Client: The target is a DUF3575 domain-containing protein from Flavobacterium.

Target sequence: MKYRFLTLLFCFAIITFGQDRIAVNATTLAGFPAVGYEKILGKHTSFQIDAIGSLFNQYNDAPLRFLMITPEFRYYFKSGATGFYVGGHIGGGIFELQKPQYQNTNYYQKGLHYRMGVSVGYLFKLSERLGLEIFAGGGNVQSFYKGYDLTTNTRYEDAKDYNKSGEWMPYRGGCSLVINLE

Starting binder: DEKLEKLLEEFAKIIKKQAEVYAEFITGMLTGDGNSFKKYIKYLKVSLEVFKIFLKIAKELKKQQ

Structure prediction before any mutation:
Amino acid sequence: MKYRFLTLLFCFAIITFGQDRIAVNATTLAGFPAVGYEKILGKHTSFQIDAIGSLFNQYNDAPLRFLMITPEFRYYFKSGATGFYVGGHIGGGIFELQKPQYQNTNYYQKGLHYRMGVSVGYLFKLSERLGLEIFAGGGNVQSFYKGYDLTTNTRYEDAKDYNKSGEWMPYRGGCSLVINLE
Amino acid sequence: DEKLEKLLEEFAKIIKKQAEVYAEFITGMLTGDGNSFKKYIKYLKVSLEVFKIFLKIAKELKKQQ
């Protein structure tokens, strides 16, 4: 067990040093860690998986917990996988948070979602090792959740068995520091 | 240096604002709130401010070389 774990850490360290890019969204500093790994597949193409979550158990007296994962295929118009890109992605995640309409109540919602969409972005090279990315994206979001009472952590009396939401909307973006791996 | 310290203070303030606008956006987005687009635009605007201040900090650091 101990040596298997060390072997996995060593393999992860090797992969990290040989990985193409790590991206860290600025939301990480704001309490929403967001990290992505991007592997360059060709002179114009790449594949990225990113994850964003919340460090907040509570925010403004309500739960604010979530984790979202988004695999994305990217096409960069310049050779060398830099500059302007478009991408297509799917994604999903879990959440435990309060709908805005329930603000100042003891009610909150737990659920999951899945997403399909597109992104556009621009990767600026700052040096051989560092870049800066700005991006935006969106698509269809399908959410499924149940309502709960904060004080009892049980279903509240007028809650439905579940709630379903579906909407075309933007849901991804911001700026990230990009670290090129050897 | 006084200029760099001022930029770092500004950066800390804008990051805190980014937390507010992102929290407002994500809670609506994941639960289907109809105001999500306006909140998304606000989040993007704040994110661009973060980007601009970061570039100013990077430029100031380069001047000290």

Consultant: All structures and binding effects here come from computation, not measurement.

Client: The binder's Gln18, in its first helix, touches target Ala26 and Thr27. Verdict on Q18L?

Consultant: Beneficial, by prediction. Leucine lies against target Ala26 and Ala30, whose methyl groups probably suit a hydrocarbon better than an amide. This mutant becomes the template.

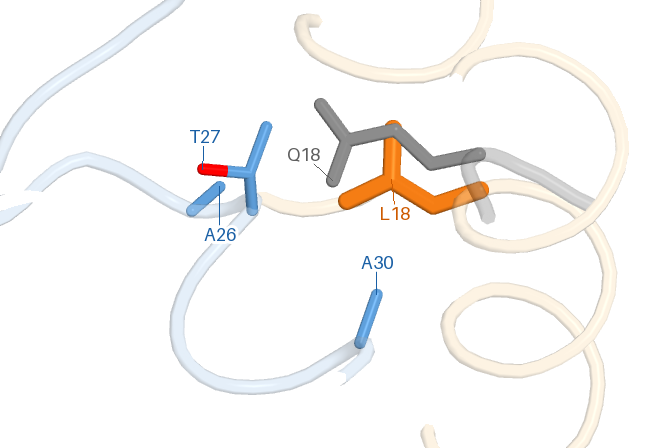
Q18L beside target Ala26, Thr27 and Ala30, with the old side chain gray, the new one orange and target residues blue. The close-ups each come from a single predicted structure, whose polar contacts are dashed; the text goes by what most predictions agree on, which may be fewer bonds.

Client: Binder Ala19 also meets target Ala30. What happens to binding in the A19G mutant?

Consultant: It likely stays put. Glycine only grazes target Ala30, Phe32 and Tyr59, so the missing methyl apparently contributes little. The template stands.

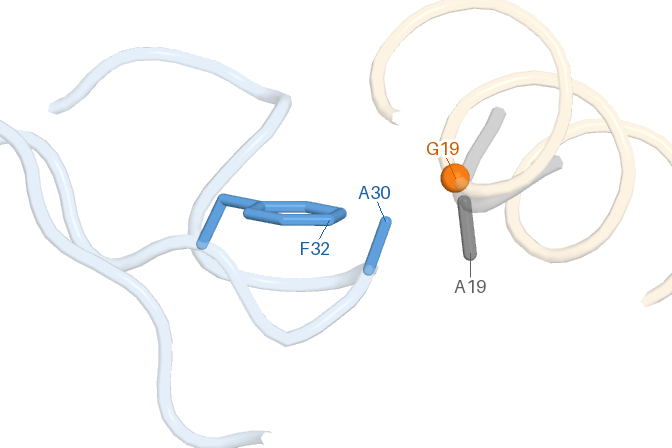
A19G beside target Ala30 and Phe32.

Client: Binder Leu30 sits among target Phe66, Phe95, Leu97 and His113, while Ser47, in the second helix, hydrogen-bonds to the target's Cys175 backbone. How would binding shift with L30H/S47N?

Consultant: It would probably not shift. Histidine keeps those neighbors and hydrogen-bonds to target His113; asparagine adds a bond to target Asn25. The cost of shedding water may offset these bonds. Neither edit is kept.

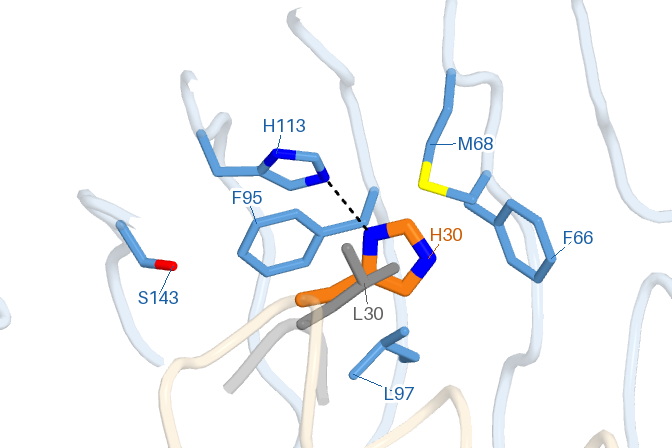
L30H among target Phe66, Met68, Phe95, Leu97, His113 and Ser143.

Client: Binder Ile15 rests on target Leu29 and Ala30. Say what I15Q does to the interaction.

Consultant: It loosens the modelled interaction. Glutamine keeps both neighbors and even hydrogen-bonds to the Leu29 backbone, but this greasy patch seems to prefer a nonpolar partner. Isoleucine stays.

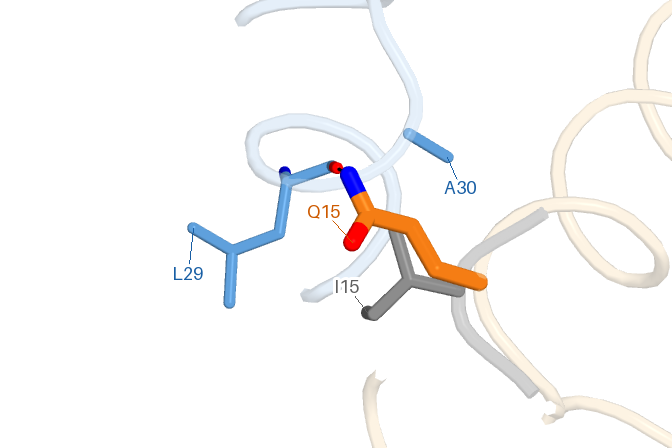
I15Q beside target Leu29 and Ala30.

Client: Consider L30K/L48A/L55M. Binder Leu30 occupies its largely aromatic pocket, Leu48 skims target Ile134 and Cys175, and Leu55 meets target Leu132. Does this raise, lower or preserve binding?

Consultant: Lowers it, in the prediction. Lysine loses target Phe66, Leu97 and a backbone bond to Ser143. Ala48 has no lasting contact, while Met55 adds target Leu126. A charge in that pocket is my suspect, though the edits aren't separated. All are dropped.

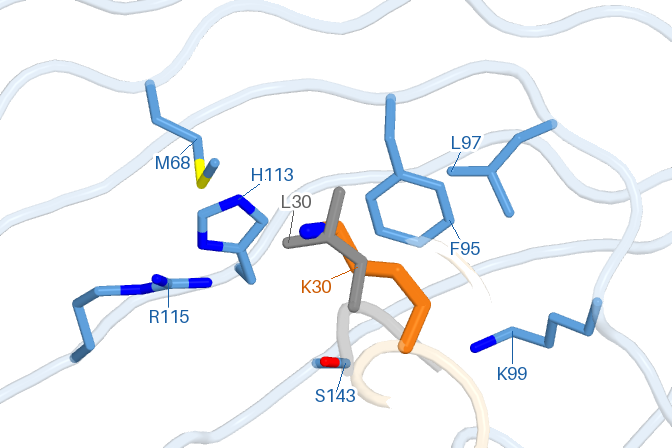
L30K with surrounding target residues, including Phe95, Leu97, His113 and Ser143.

Client: Binder Ala23 touches target Tyr59, and Phe54 touches target Leu177. Verdict on A23G/F54K?

Consultant: Predicted to be detrimental. Glycine loses Tyr59, and lysine lies against target Leu132. Glycine may destabilize the helix, or the charge may suit that oily surface poorly. The template stands.

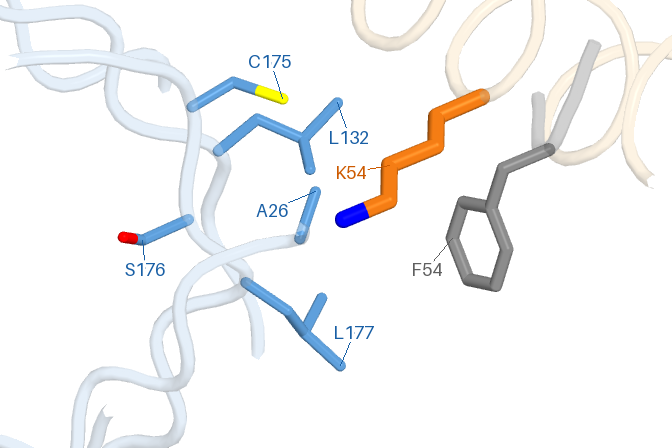
F54K near target Leu132, Cys175 and Leu177.

Client: Asp33, in the binder's loop, touches target Pro100; Phe51 touches target Leu132 and Cys175. What happens to binding with D33F/F51V?

Consultant: It likely holds level. Phe33 only brushes target Gln101 and Glu167. Valine keeps both of Phe51's partners, suggesting that a ring is unnecessary there. Neither edit is adopted.

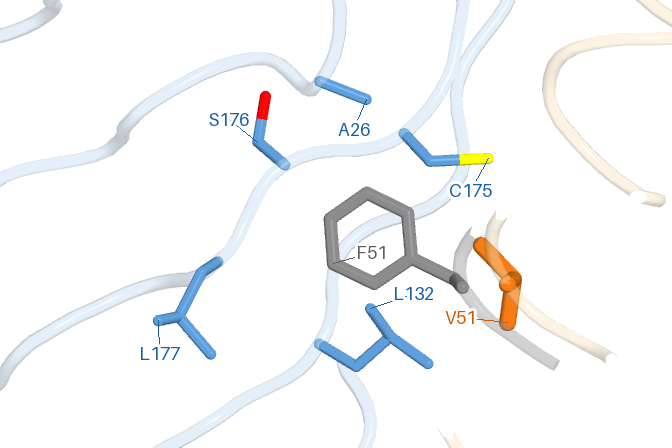
F51V near target Leu132, Cys175 and Leu177.

Client: Binder Phe11 meets target Leu29, Tyr22 meets target Thr27, Phe32 and Ile52, and Phe51 meets target Leu132 and Cys175. How would binding shift with F11Y/Y22H/F51Y?

Consultant: It would likely weaken. Both new tyrosines keep the old contacts, but His22 loses Ile52, and binder Ile26 and Leu30 lose some packing too. Each edit adds polarity against a mostly nonpolar surface, so any could be responsible. None is kept.

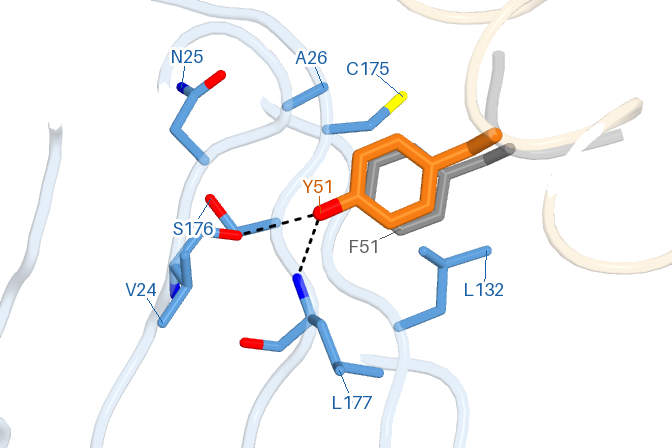
F51Y near target Asn25, Leu132 and Cys175.

Client: Binder Glu2 has no lasting target contact, and Tyr22 sits as before. Tyr40 lies along target Pro170, Tyr171 and Arg172, hydrogen-bonding to the Gly137 and Arg172 backbones. Say what E2K/Y22F/Y40F does.

Consultant: Nothing notable; the predicted interaction holds. Lys2 stays clear, and Phe22 adds target Phe66. Phe40 gives up the hydrogen bonds but reaches target Ala136 and Gly173, so packing may compensate. The template is unchanged.

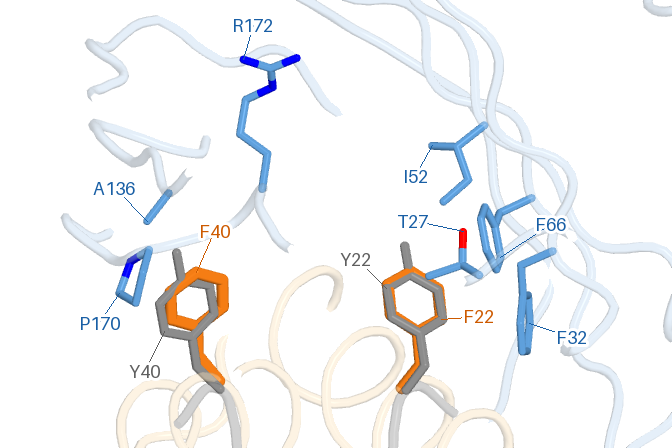
Y40F and Y22F with target residues including Phe32, Phe66, Ala136 and Pro170.

Client: Consider Y40F/F51A/F54L. Binder Tyr40 has those backbone bonds, Phe51 touches target Leu132 and Cys175, and Phe54 touches target Leu177. Is binding raised, lowered or preserved?

Consultant: Preserved, as modelled. Phe40 still lies against target Pro170 and Arg172, Ala51 keeps only Cys175, and Leu54 just grazes target Leu29. The large rings late in the second helix look dispensable. The template stands.

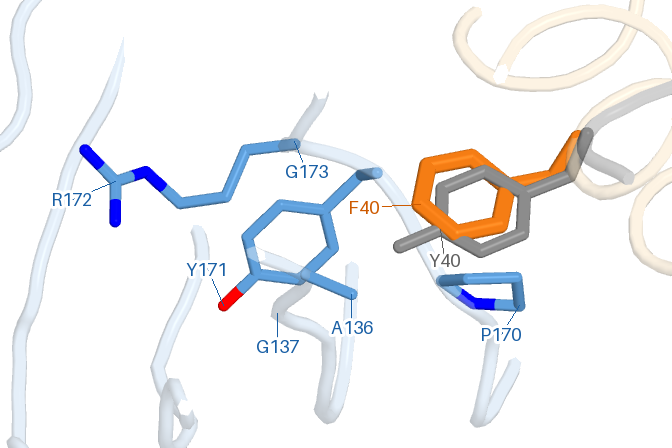
Y40F beside target Ala136, Gly137 and Pro170 through Gly173.

Client: Binder Phe25 leans on target Tyr171, Leu30 fills its pocket by target His113, and Thr31 touches target Phe95 and Lys99. Verdict on F25H/L30H/T31F?

Consultant: Beneficial, computationally. His25 hydrogen-bonds to the Tyr171 backbone and His30 to His113. Phe31 spreads across target Phe95, Leu97, Lys99, Gln109 and Tyr145, covering surface beyond threonine's reach. Since L30H brought no gain alongside S47N, the other edits may matter more, but none is isolated. This is the new template.

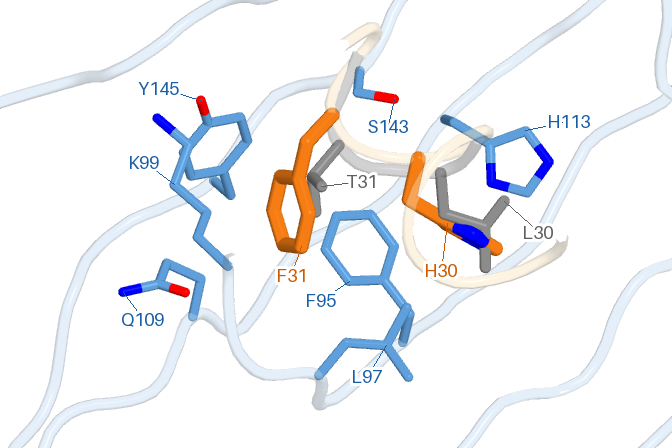
L30H and T31F with target residues including Phe95, Leu97, His113 and Tyr145.

Client: Binder Asp33 now only skims target Pro100 and Glu167. What happens to binding in the D33E mutant?

Consultant: It likely stays where it is. The longer glutamate reaches Pro100 with the same charge, apparently too small a gain to matter. Aspartate remains.

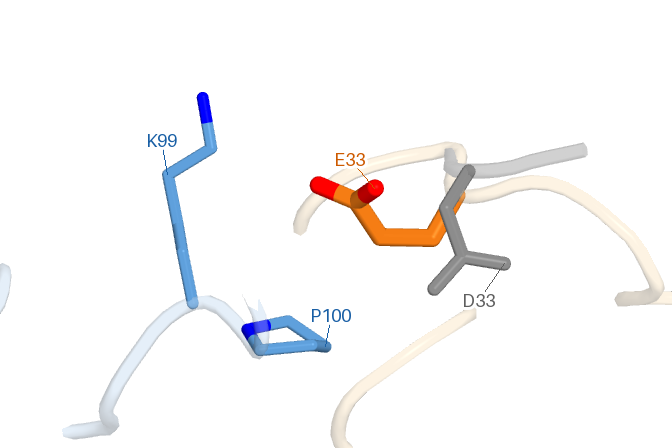
D33E beside target Lys99 and Pro100.

Client: Binder Thr27 lightly brushes target Leu64, Leu97, Gln98 and Pro100, and Phe51 still meets target Leu132 and Cys175. How would binding shift with T27I/F51L?

Consultant: It would probably strengthen. Isoleucine settles against Pro100, leucine adds target Ile134, and binder Ser36 gains a hydrogen bond to target Glu167. Both aliphatic side chains plausibly fit their nonpolar neighbors better, though the credit can't be divided. Both enter the template.

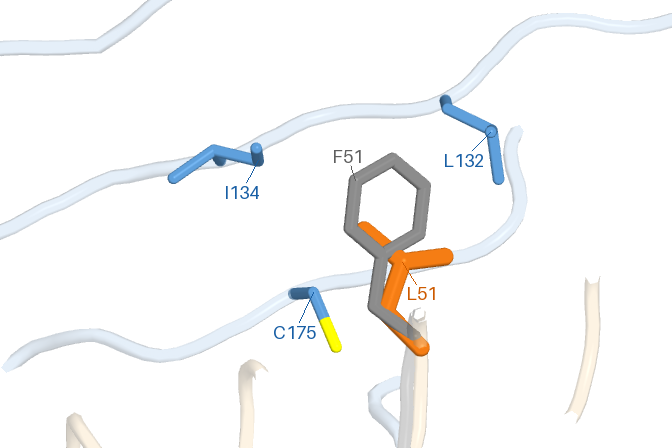
F51L beside target Leu132, Ile134 and Cys175.

Client: Binder Leu44 lies over target Gly173. Say what L44M does to the interaction.

Consultant: Nothing notable is predicted. Methionine extends to target Gly174, while binder Tyr40 loses its bond to target Gly137, perhaps an even trade. Leucine stays.

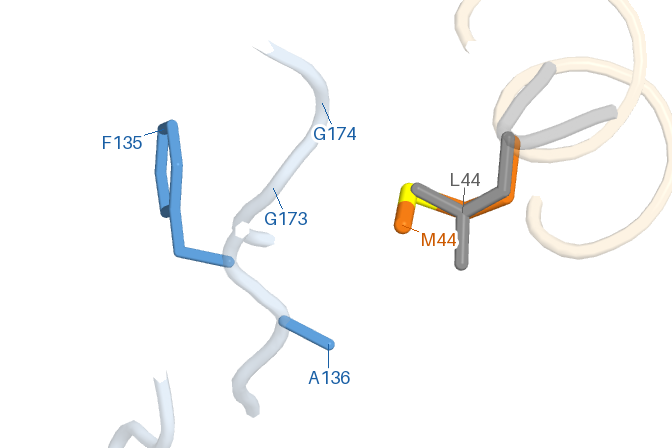
L44M near target Phe135, Ala136, Gly173 and Gly174.

Client: Consider L18F/F31A. Binder Leu18 touches target Ala26 and Ala30, and Phe31 covers the target patch around Phe95, Leu97 and Tyr145. Does binding rise, fall or hold?

Consultant: It is expected to fall. Phe18 keeps its partners and adds target Thr27, but Ala31 touches only target Pro100, and binder His25 loses its hydrogen bond. Removing the ring at 31 is the likelier cause, although Phe18 could contribute. Both are dropped.

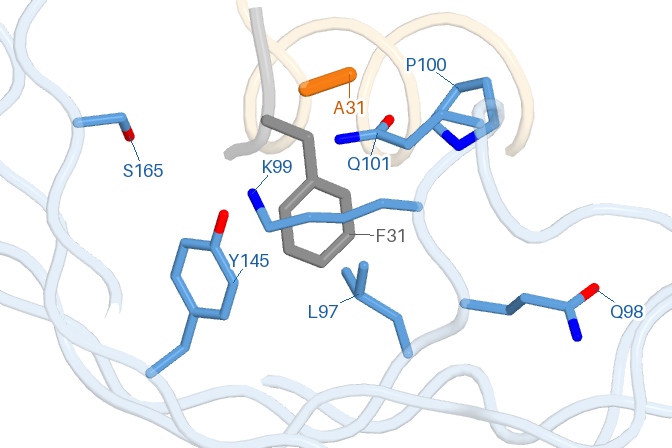
F31A with target residues including Leu97, Lys99, Pro100 and Tyr145.

Client: Binder Glu20 grazes target Tyr59, Ala23 meets target Tyr59 and Leu64, and Leu44 covers target Gly173. Verdict on E20L/A23E/L44M?

Consultant: Neutral, by prediction. Leu20 remains peripheral, Glu23 keeps alanine's partners, and Met44 again adds target Gly174. Position 23 may be exposed enough to tolerate a charge. The template stands.

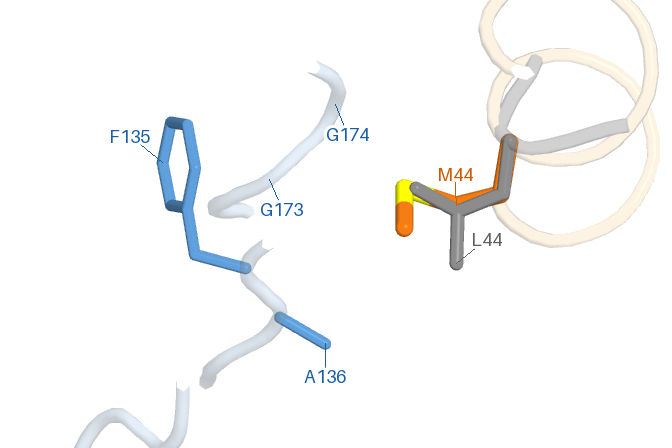
L44M beside target Phe135, Ala136, Gly173 and Gly174.

Client: Binder Ile15 touches target Leu29 and Ala30, and Tyr40 bonds to the target's Gly137 and Arg172 backbones. What happens to binding with I15L/Y40F?

Consultant: It likely doesn't move. Leucine keeps Leu29 but loses Ala30. Phe40 lies against target Ala136 and Pro170 through Gly173, again suggesting that the hydroxyl is optional. Neither edit is kept.

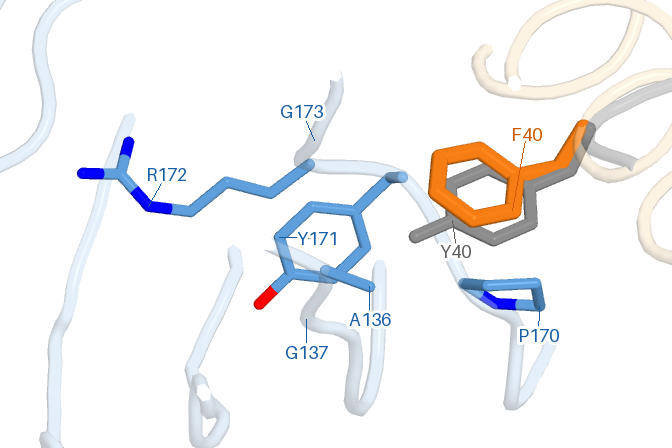
Y40F near target Ala136, Gly137 and Pro170 through Gly173.

Client: Binder Ile15 has those same partners, and Leu55 only skims target Leu132. How would binding shift with I15L/L55M?

Consultant: It would probably be unchanged. Leu15 again holds target Leu29, and Met55 makes no lasting contact. Unlike glutamine, leucine keeps position 15 nonpolar, which may be enough. The template stands.

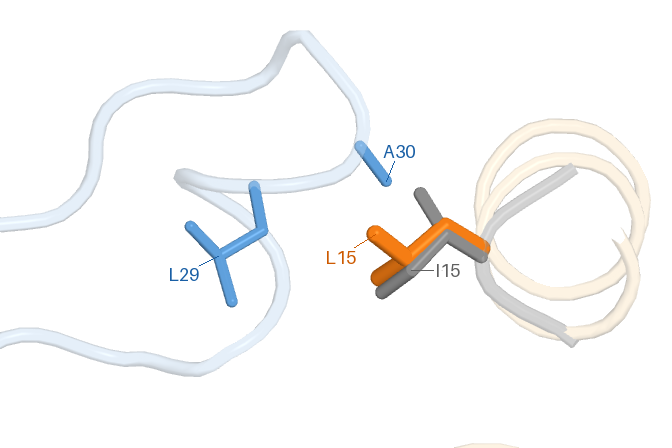
I15L beside target Leu29 and Ala30.

Client: Which design is best overall?

Consultant: The template carrying Q18L/F25H/T27I/L30H/T31F/F51L. It is predicted to bind far better than the starting binder, with a confidently modelled interface.

Its sequence: DEKLEKLLEEFAKIIKKLAEVYAEHIIGMHFGDGNSFKKYIKYLKVSLEVLKIFLKIAKELKKQQ

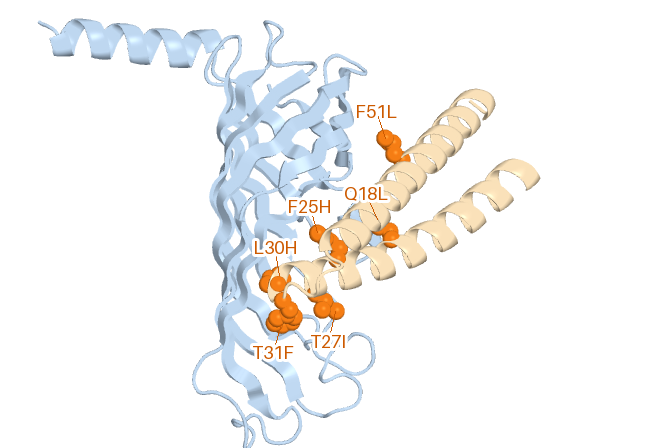
The final complex, with the target pale blue, the binder pale orange and side chains that differ from the start as orange spheres.

Client: What does this target want from a binder?

Consultant: The predictions favor broad nonpolar coverage. On the binder's first helix, that means aliphatic side chains at 15 and 18 against target Ala26, Leu29 and Ala30, and tyrosine or phenylalanine at 22 by target Phe32 and Ile52. Binder Ile26, Met29, His30 and Phe31 cover the target's sheet around Met68, Phe95, Leu97, His113 and Tyr145. His25, Ile27, His30 and Phe31 are favored, though each arrived with other edits.

On the second helix, the predictions support an aromatic ring at 40 beside target Pro170, and leucine at 51 against target Leu132, Ile134 and Cys175. Binder Tyr43 and Ser47 hydrogen-bond to the target's backbone nearby.

They disfavor glutamine at 15 and, less certainly because other edits came along, lysine at 30 or 54, glycine at 23, alanine at 31, and added polarity across 11, 22 and 51. An extra hydrogen bond alone is no guarantee of better predicted binding.